# A nanobody against the helical face of a DUF982 protein

The target, a DUF982 domain-containing protein from Mesorhizobium, presents a helical surface where methionine, valine and aromatic side chains lie among glutamates and a lysine. A binder must cover the greasy patches while accommodating the charges beside them. All structures and binding effects described here are computed, and none is measured.

Target sequence: MKTKRPGIRNGVSHVEGAAEELMAWDTKGPKWTKAVQSCVDAFEGRASPQEVREAFEAAAKEANVYLSPE

Starting nanobody: QVQLQESGGGLEQAGDSLRLSCAASGLTSNALIDGWFRQAPGKEREFVAYIVARSGYTYYTNSVKGRFTISRDNAKNTVYLQMNSLKPEDTAVYYCARLDSDRDSDSRRIPDYWGQGTQVTVSS

Modelled complex:
């Protein structure tokens, strides 16, 4: 199930959307750092979209950005 | 350690084109992602486009897709935003941003750098 969120588009599971959101967030803690690294790794063929999604969800929780399960 | 400076902003008429530049200076930088954001008066800053430094992959917000093109000149360490078919809605201060890798740190950090902004005004 998809959820609506400010700054999150349909298909956030895509690496592109995750990177867009991460760049815009003001909260840049350890989970954010790992999520950005996962996006870069995925762009370079070293990480899967699933790994990016998991890291992005952790960063969203760290930043108090609500996500529902997909 | 990295300084970003935008240039190329100005006053244009709807339908015109404009190219913004973002020059990075300072000590050696290992760019991960370069991007452009914009902020119109009274609105929140919004994403425009980014480019992944190593792969060249680009991504755009829907409202500029097909009109704007982000590019990077690695030799000059400069990022460009080509803006075609300008609309009054594109009026904003445009900021470049870079997510960088600190290769010499004991910690794996991703510092982000932001320019001071360049004004783009599009009249009908």
């Amino acid at each position: 199930m998809k959820t609506k969120r400010p700054g999150i588009r349909n298909g956030v599971s895509h690496v592109e959307g995750a990177a867009e959101e991460l760049m815009a967030w003001d909260t840049k803690g350890p989970k954010w750092t790992k999520a950005v690294q996962s996006c870069v790794d995925a762009f370079e063929g070293r990480a899967s979209p699933q790994e990016v999604r998991e890291a992005f969800e952790a960063a969203a929780k760290e930043a108090n950005v609500y996500l529902s399960p997909e | 350690q990295v300084q970003l400076q935008e240039s190329g902003g100005g006053l244009e008429q709807a339908g015109d084109s404009l190219r913004l530049s973002c020059a990075a200076s300072g000590l050696t930088s290992n760019a991960l992602i370069d991007g452009w954001f914009r902020q119109a008066p009274g609105k929140e800053r919004e994403f425009v486009a980014y480019i992944v430094a190593r792969s060249g992959y680009t991504y755009y917000t829907n409202s500029v897709k097909g009109r704007f093109t982000i590019s990077r000149d690695n030799a000059k360490n400069t990022v460009y935003l080509q803006m075609n078919s300008l609309k009054p809605e594109d009026t904003a201060v445009y900021y470049c941003a870079r997510l960088d890798s600190d290769r010499d740190s004991d910690s794996r950090r991703i510092p982000d750098y932001w320019g001071q902004g360049t004004q783009v005004t599009v009249s009908s």

Numbering is sequential along each chain, with no antibody scheme. At the start, the binder's CDR2 lies against target E16, E20, F43 and E44, CDR1 meets M23 and V40, and CDR3 covers the area around W32. Every mutation is in the binder, and each step builds on the running best.

## CDR2 and the acidic surface around target F43

Step 1 combines A31V, V52I, Y57R and S101V, and the modelled interaction gets far weaker. Binder V52 and Y57 originally rest on target F43, with Y57 also hydrogen bonding to E16, while binder A31 and S101 have no steady partner. The variant has no reliable pose, and the loss cannot be assigned to one mutation.

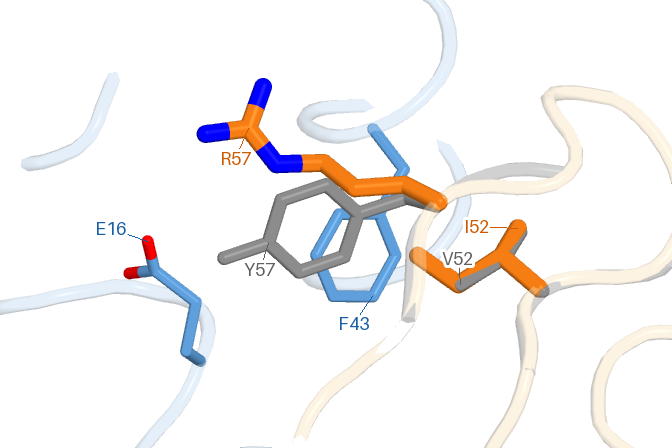
Y57R and V52I overlaid on the earlier pose near target E16 and F43, with old side chains gray, new ones orange and target residues blue. The close-ups each come from a single predicted structure, whose polar contacts are dashed; the text counts only contacts that most of the models share.

Step 2 pairs V52I with Y59H, and the modelled interaction gets stronger. The larger isoleucine keeps the contact with target F43. Where tyrosine leans on target E16 and E20, histidine stays against E16 and hydrogen bonds to E20. Either change may outweigh the loosening of binder L32 from target V40, and both carry forward.

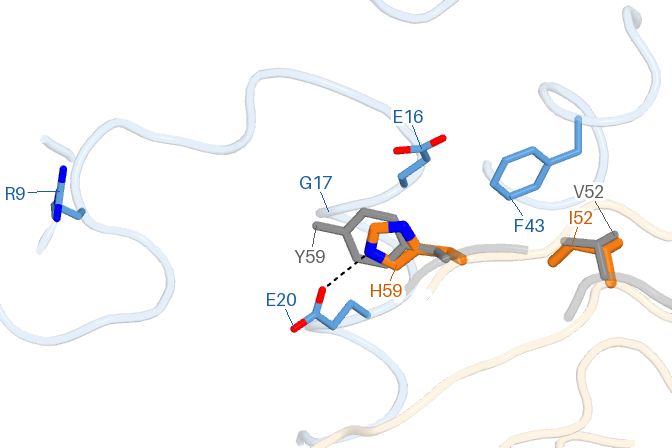
Y59H and V52I beside target E16, E20 and F43.

With R54S and S101R, step 3 weakens the modelled interaction. Serine trades the salt bridge to target E44 for a hydrogen bond and removes a positive charge near target R46. The new binder R101 only grazes target Q37, perhaps too little to compensate.

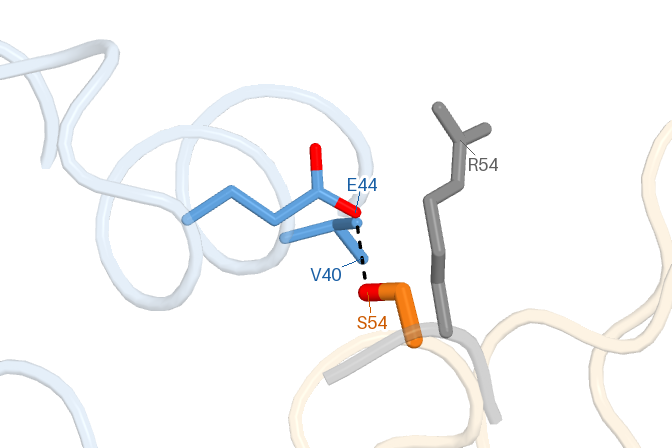
R54S with target V40 and E44.

Step 4 tries Y57L and H59G, giving a much weaker modelled interaction. No dependable pose emerges. Neither new side chain can hydrogen bond to target E16 or E20 as the old rings do, which is a plausible cause.

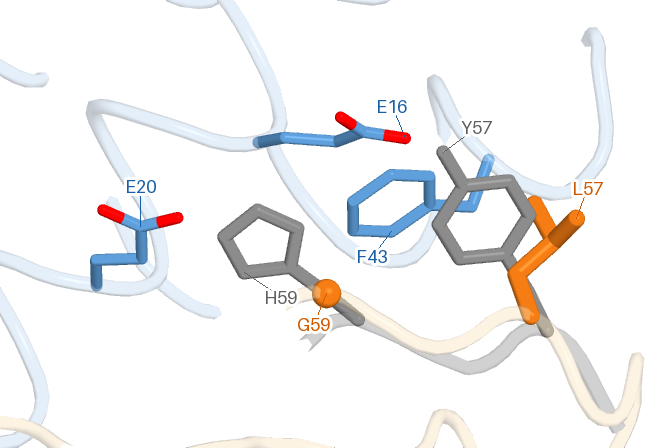
Y57L and H59G near target E16, E20 and F43.

## The loops around target M23, W32 and V36

Step 5 brings L32G, G35S, R108T and I110Y, and the modelled interaction weakens sharply. Of the replaced residues, only I110 has substantial contacts, against target W32, T33 and V36. Tyrosine may be too bulky there, but the pose is uncertain and the other mutations could contribute.

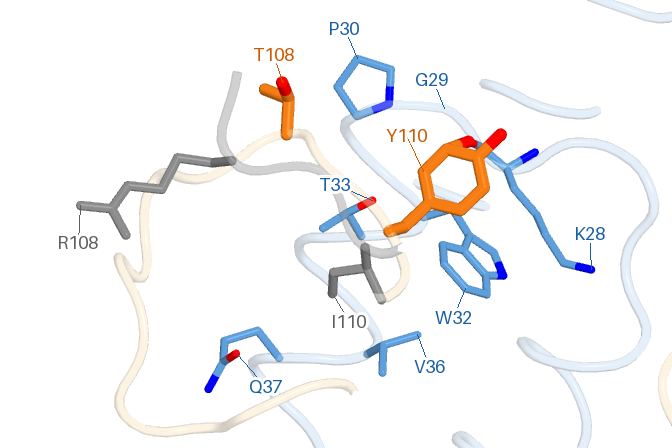
I110Y and R108T by target W32, T33 and V36.

G35N, H59R, R108F and D112P in step 6 leave the modelled interaction far weaker. Proline cannot keep binder D112's salt bridge to target K28, and the histidine that bonds to target E20 is gone. Without a credible pose, these remain candidate causes.

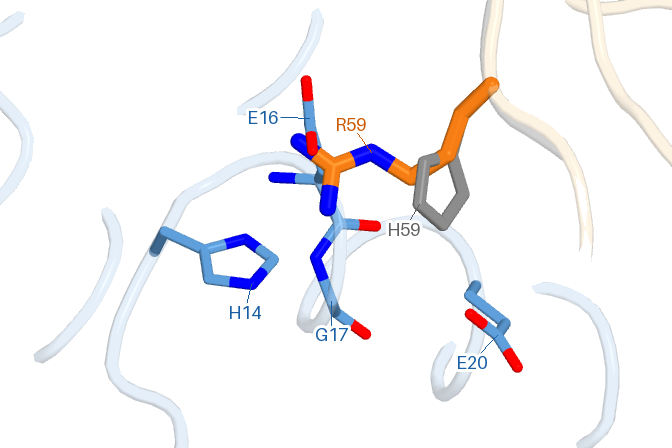
H59R overlaid on the earlier pose near target E16 and E20.

Step 7 makes Y57R and H59Y, and the modelled interaction is much weaker, its geometry unresolved. H59Y merely restores the starting residue, so suspicion falls on Y57R. Arginine complements target E16 in charge but probably cannot replace a ring lying against both E16 and F43.

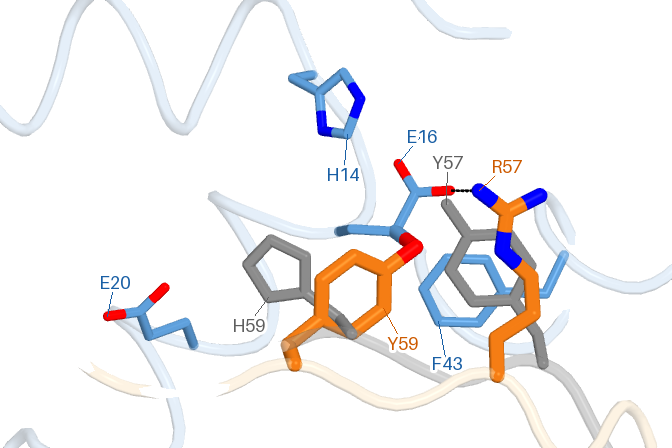
Y57R and H59Y with target E16, E20 and F43.

In step 8, I33R, R54Q, L99V and R108Y greatly weaken the modelled interaction. Binder I33 and L99 normally share target M23, with I33 reaching V40 and L99 reaching W32 and V36. The variant cannot be placed reliably, but adding charge and shortening a side chain may both spoil this nonpolar cluster.

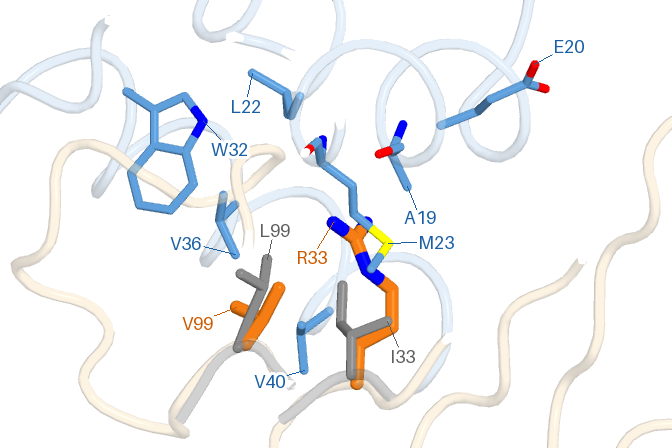
I33R and L99V overlaid on the earlier pose among target M23, W32, V36 and V40.

Step 9 tests L99Q alone, and the modelled interaction becomes far weaker, with no settled pose. Glutamine is close to leucine in size, so the likely cost is burying a polar amide against target M23, W32 and V36.

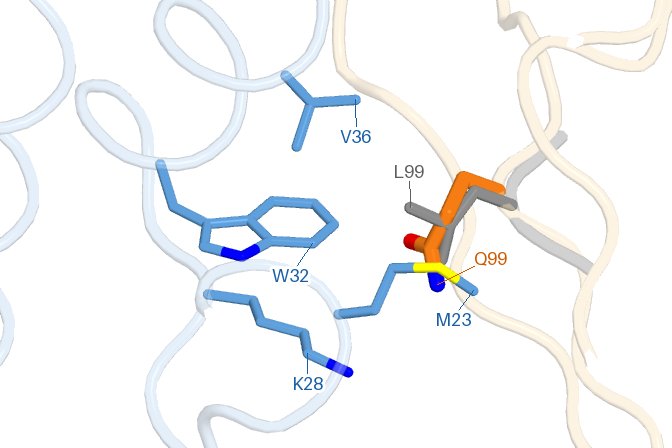
L99Q near target M23, W32 and V36.

After G35Y and H59G in step 10, the modelled interaction is much weaker. Binder G35 just brushes target M23 and may leave no room for a ring, while glycine at 59 gives up the bond to target E20. The pose is too doubtful to separate these effects.

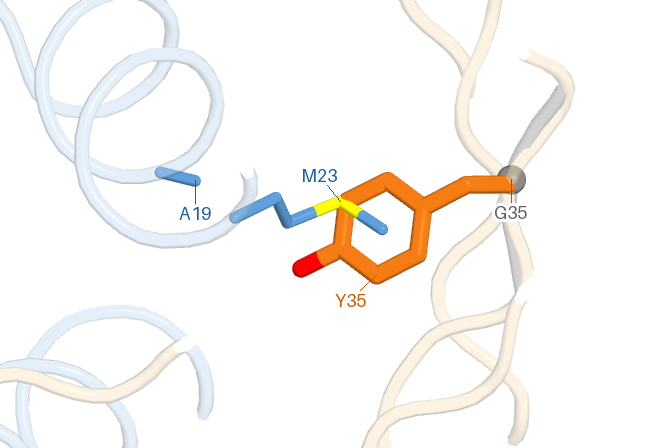
G35Y overlaid on the earlier pose beside target A19 and M23.

## The centre of the interface and its rim

Step 11 introduces Y50K and I52T, which make the modelled interaction far weaker. Binder Y50 ordinarily hydrogen bonds to the backbone of target E16 and contacts A19, E20, M23 and F43, the last shared with binder I52. Both replacements offer less nonpolar surface, which may be why no clear pose forms.

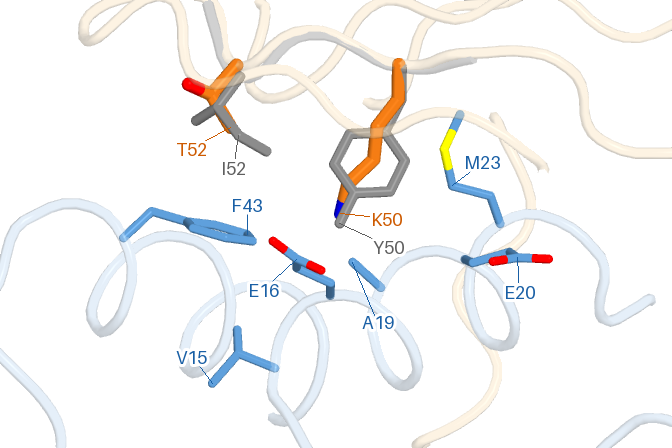
Y50K and I52T overlaid on the earlier pose near target E16, E20, M23 and F43.

Y57R, S101T, R109E and I110V make up step 12, and the modelled interaction weakens greatly. Binder S101 and R109 have no lasting contacts to lose. The missing Y57 ring or a shorter reach toward target W32 is the likelier cause, though the placement is unreliable.

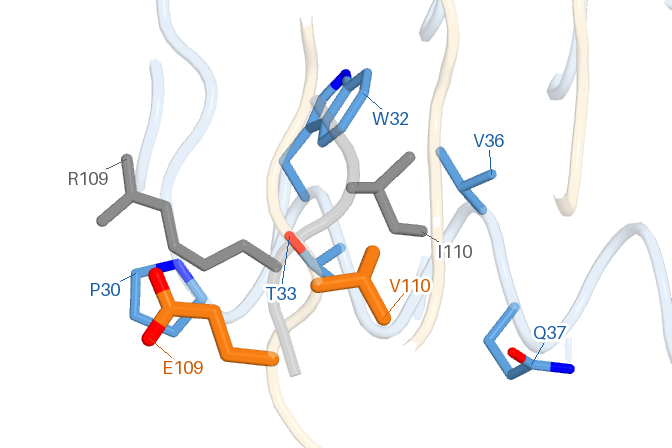
I110V and R109E by target W32, T33 and V36.

Step 13 applies L32Y, Y50L, S55L and D112N, for a far weaker modelled interaction and no trustworthy pose. Binder L32 and S55 touch the target only lightly beforehand. Losing the Y50 ring and the charge that pairs with target K28 probably matters more.

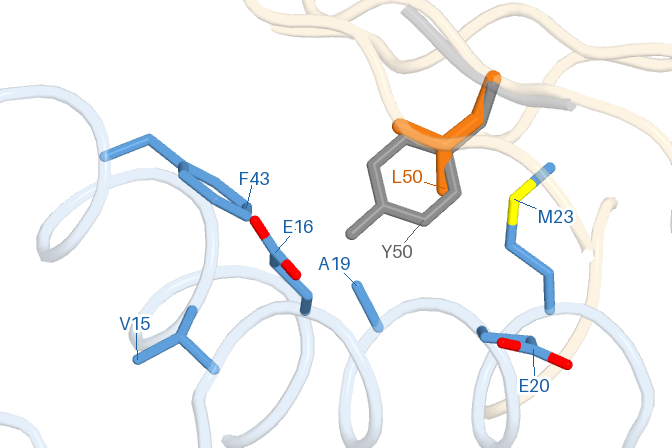
Y50L overlaid on the earlier pose near target E16, A19, E20 and M23.

Step 14 isolates I33R, and the modelled interaction gets much weaker. This mutation alone leaves the pose undefined, presumably because a long, charged side chain suits target M23 and V40 less well than isoleucine does.

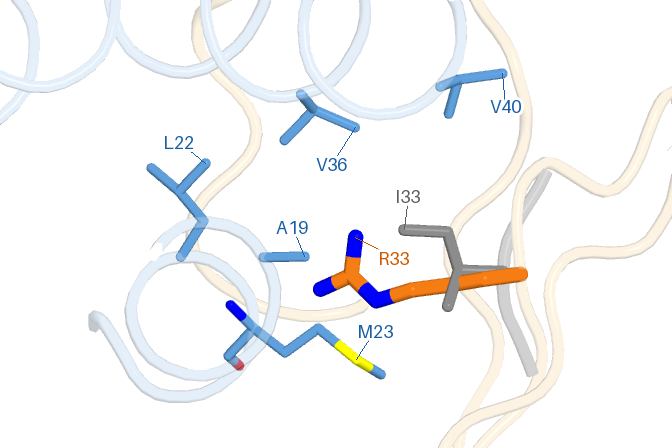
I33R overlaid on the earlier pose near target M23 and V40.

Step 15 combines R54S, A97V, S101R and P111S, and the modelled interaction strengthens. Binder S54 hydrogen bonds to target E44 in place of the salt bridge, and R101 gains a hydrogen bond to target Q37. Binder V97 newly skims target M23, position 111 still has no steady partner, and binder Y50 exchanges packing against target F43 for E16.

Only A97V and P111S distinguish this design from step 3, so one or both account for the reversal, possibly by reshaping CDR3. All four mutations join the running best.

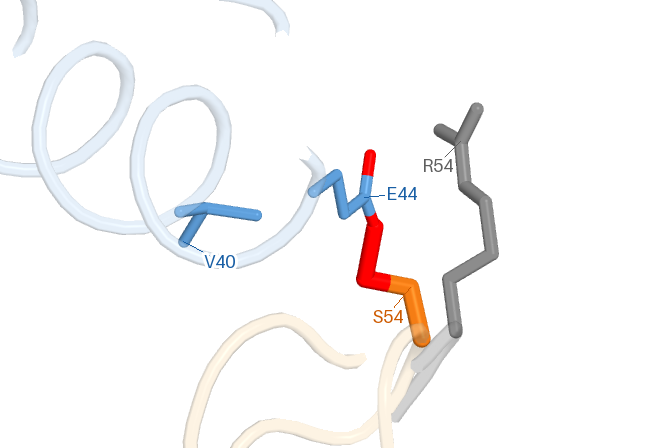
R54S beside target V40 and E44.

## Between target A19 and F43

Step 16, G35F with I52M, weakens the modelled interaction greatly and leaves no convincing pose. Phenylalanine may crowd target M23, and methionine may fit target F43 less well than isoleucine. Every replacement of binder G35 so far accompanies a large loss, though always alongside other mutations.

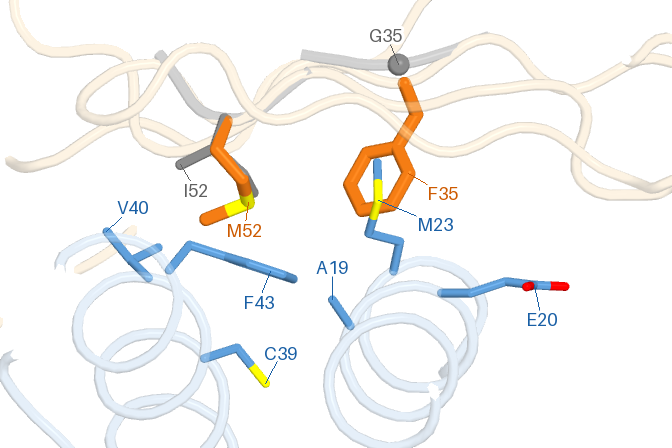
I52M and G35F overlaid on the earlier pose near target M23, V40 and F43.

With Y50K alone in step 17, the modelled interaction is far weaker. Lysine forms a salt bridge with target E20 and touches A19 and F43, but loses tyrosine's contact with M23 and its bond to the E16 backbone. A hydrogen bond from binder H59 to target E16 also disappears. The new charge pair apparently cannot repay the loss of the ring.

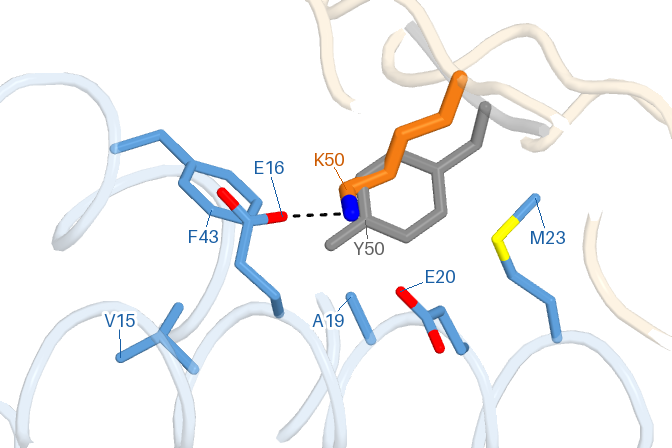
Y50K among target E16, A19, E20, M23 and F43.

Step 18 makes S55M, and the modelled interaction gets stronger. Serine scarcely reaches target F43 and E44, whereas methionine settles against the F43 ring, probably extending the nonpolar cover from binder I52 and Y57. The mutation is kept.

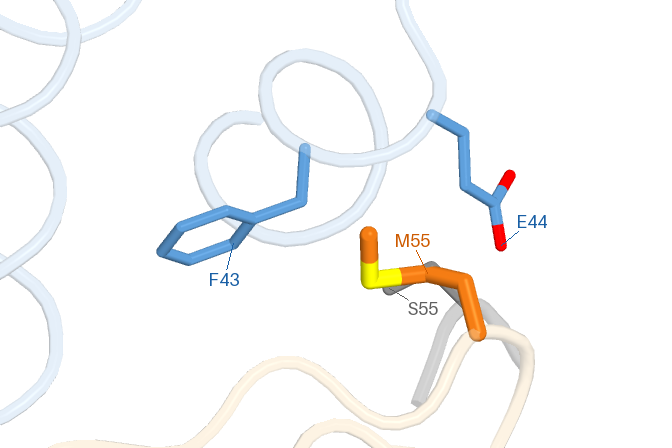
S55M with target F43 and E44.

## The whole interface

The best design comes from step 18 and carries V52I, R54S, S55M, Y59H, A97V, S101R and P111S. Its modelled interaction is far stronger than the starting design's, and its interface is predicted with confidence.

Final sequence: QVQLQESGGGLEQAGDSLRLSCAASGLTSNALIDGWFRQAPGKEREFVAYIIASMGYTHYTNSVKGRFTISRDNAKNTVYLQMNSLKPEDTAVYYCVRLDRDRDSDSRRISDYWGQGTQVTVSS

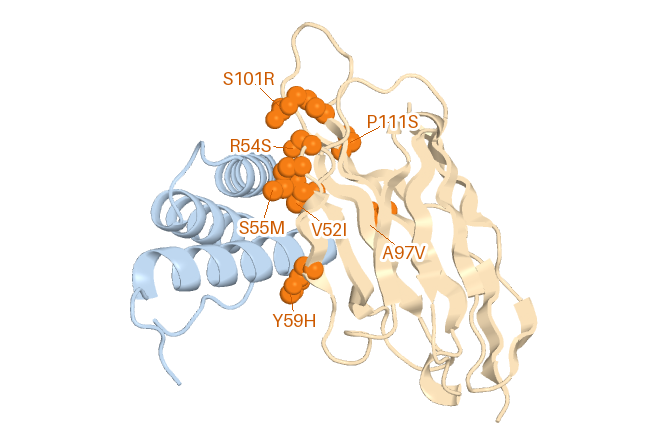
The final complex, with the target pale blue, the binder pale orange and side chains that differ from the start as orange spheres.

The predictions favor a nonpolar centre, with binder I33, F37, L99 and I110 together covering target M23, W32, V36 and V40. They also favor surrounding target F43 with binder I52, M55 and Y57. At target E16 and E20, the preferred partners are rings that both pack and hydrogen bond: binder Y50, Y57 and H59. The rim takes polar partners, with binder D112 at target K28, S54 at E44 and R101 at Q37, although the last two are favored only in the company of A97V and P111S.

The clearest things to avoid in the binder are arginine at 33, glutamine at 99 and lysine at 50, each of which sharply weakens predicted binding alone. Combined mutations also argue, less firmly, against enlarging G35 or replacing Y57. Around this target's glutamates, a well-fitted ring appears to be worth more than an opposite charge.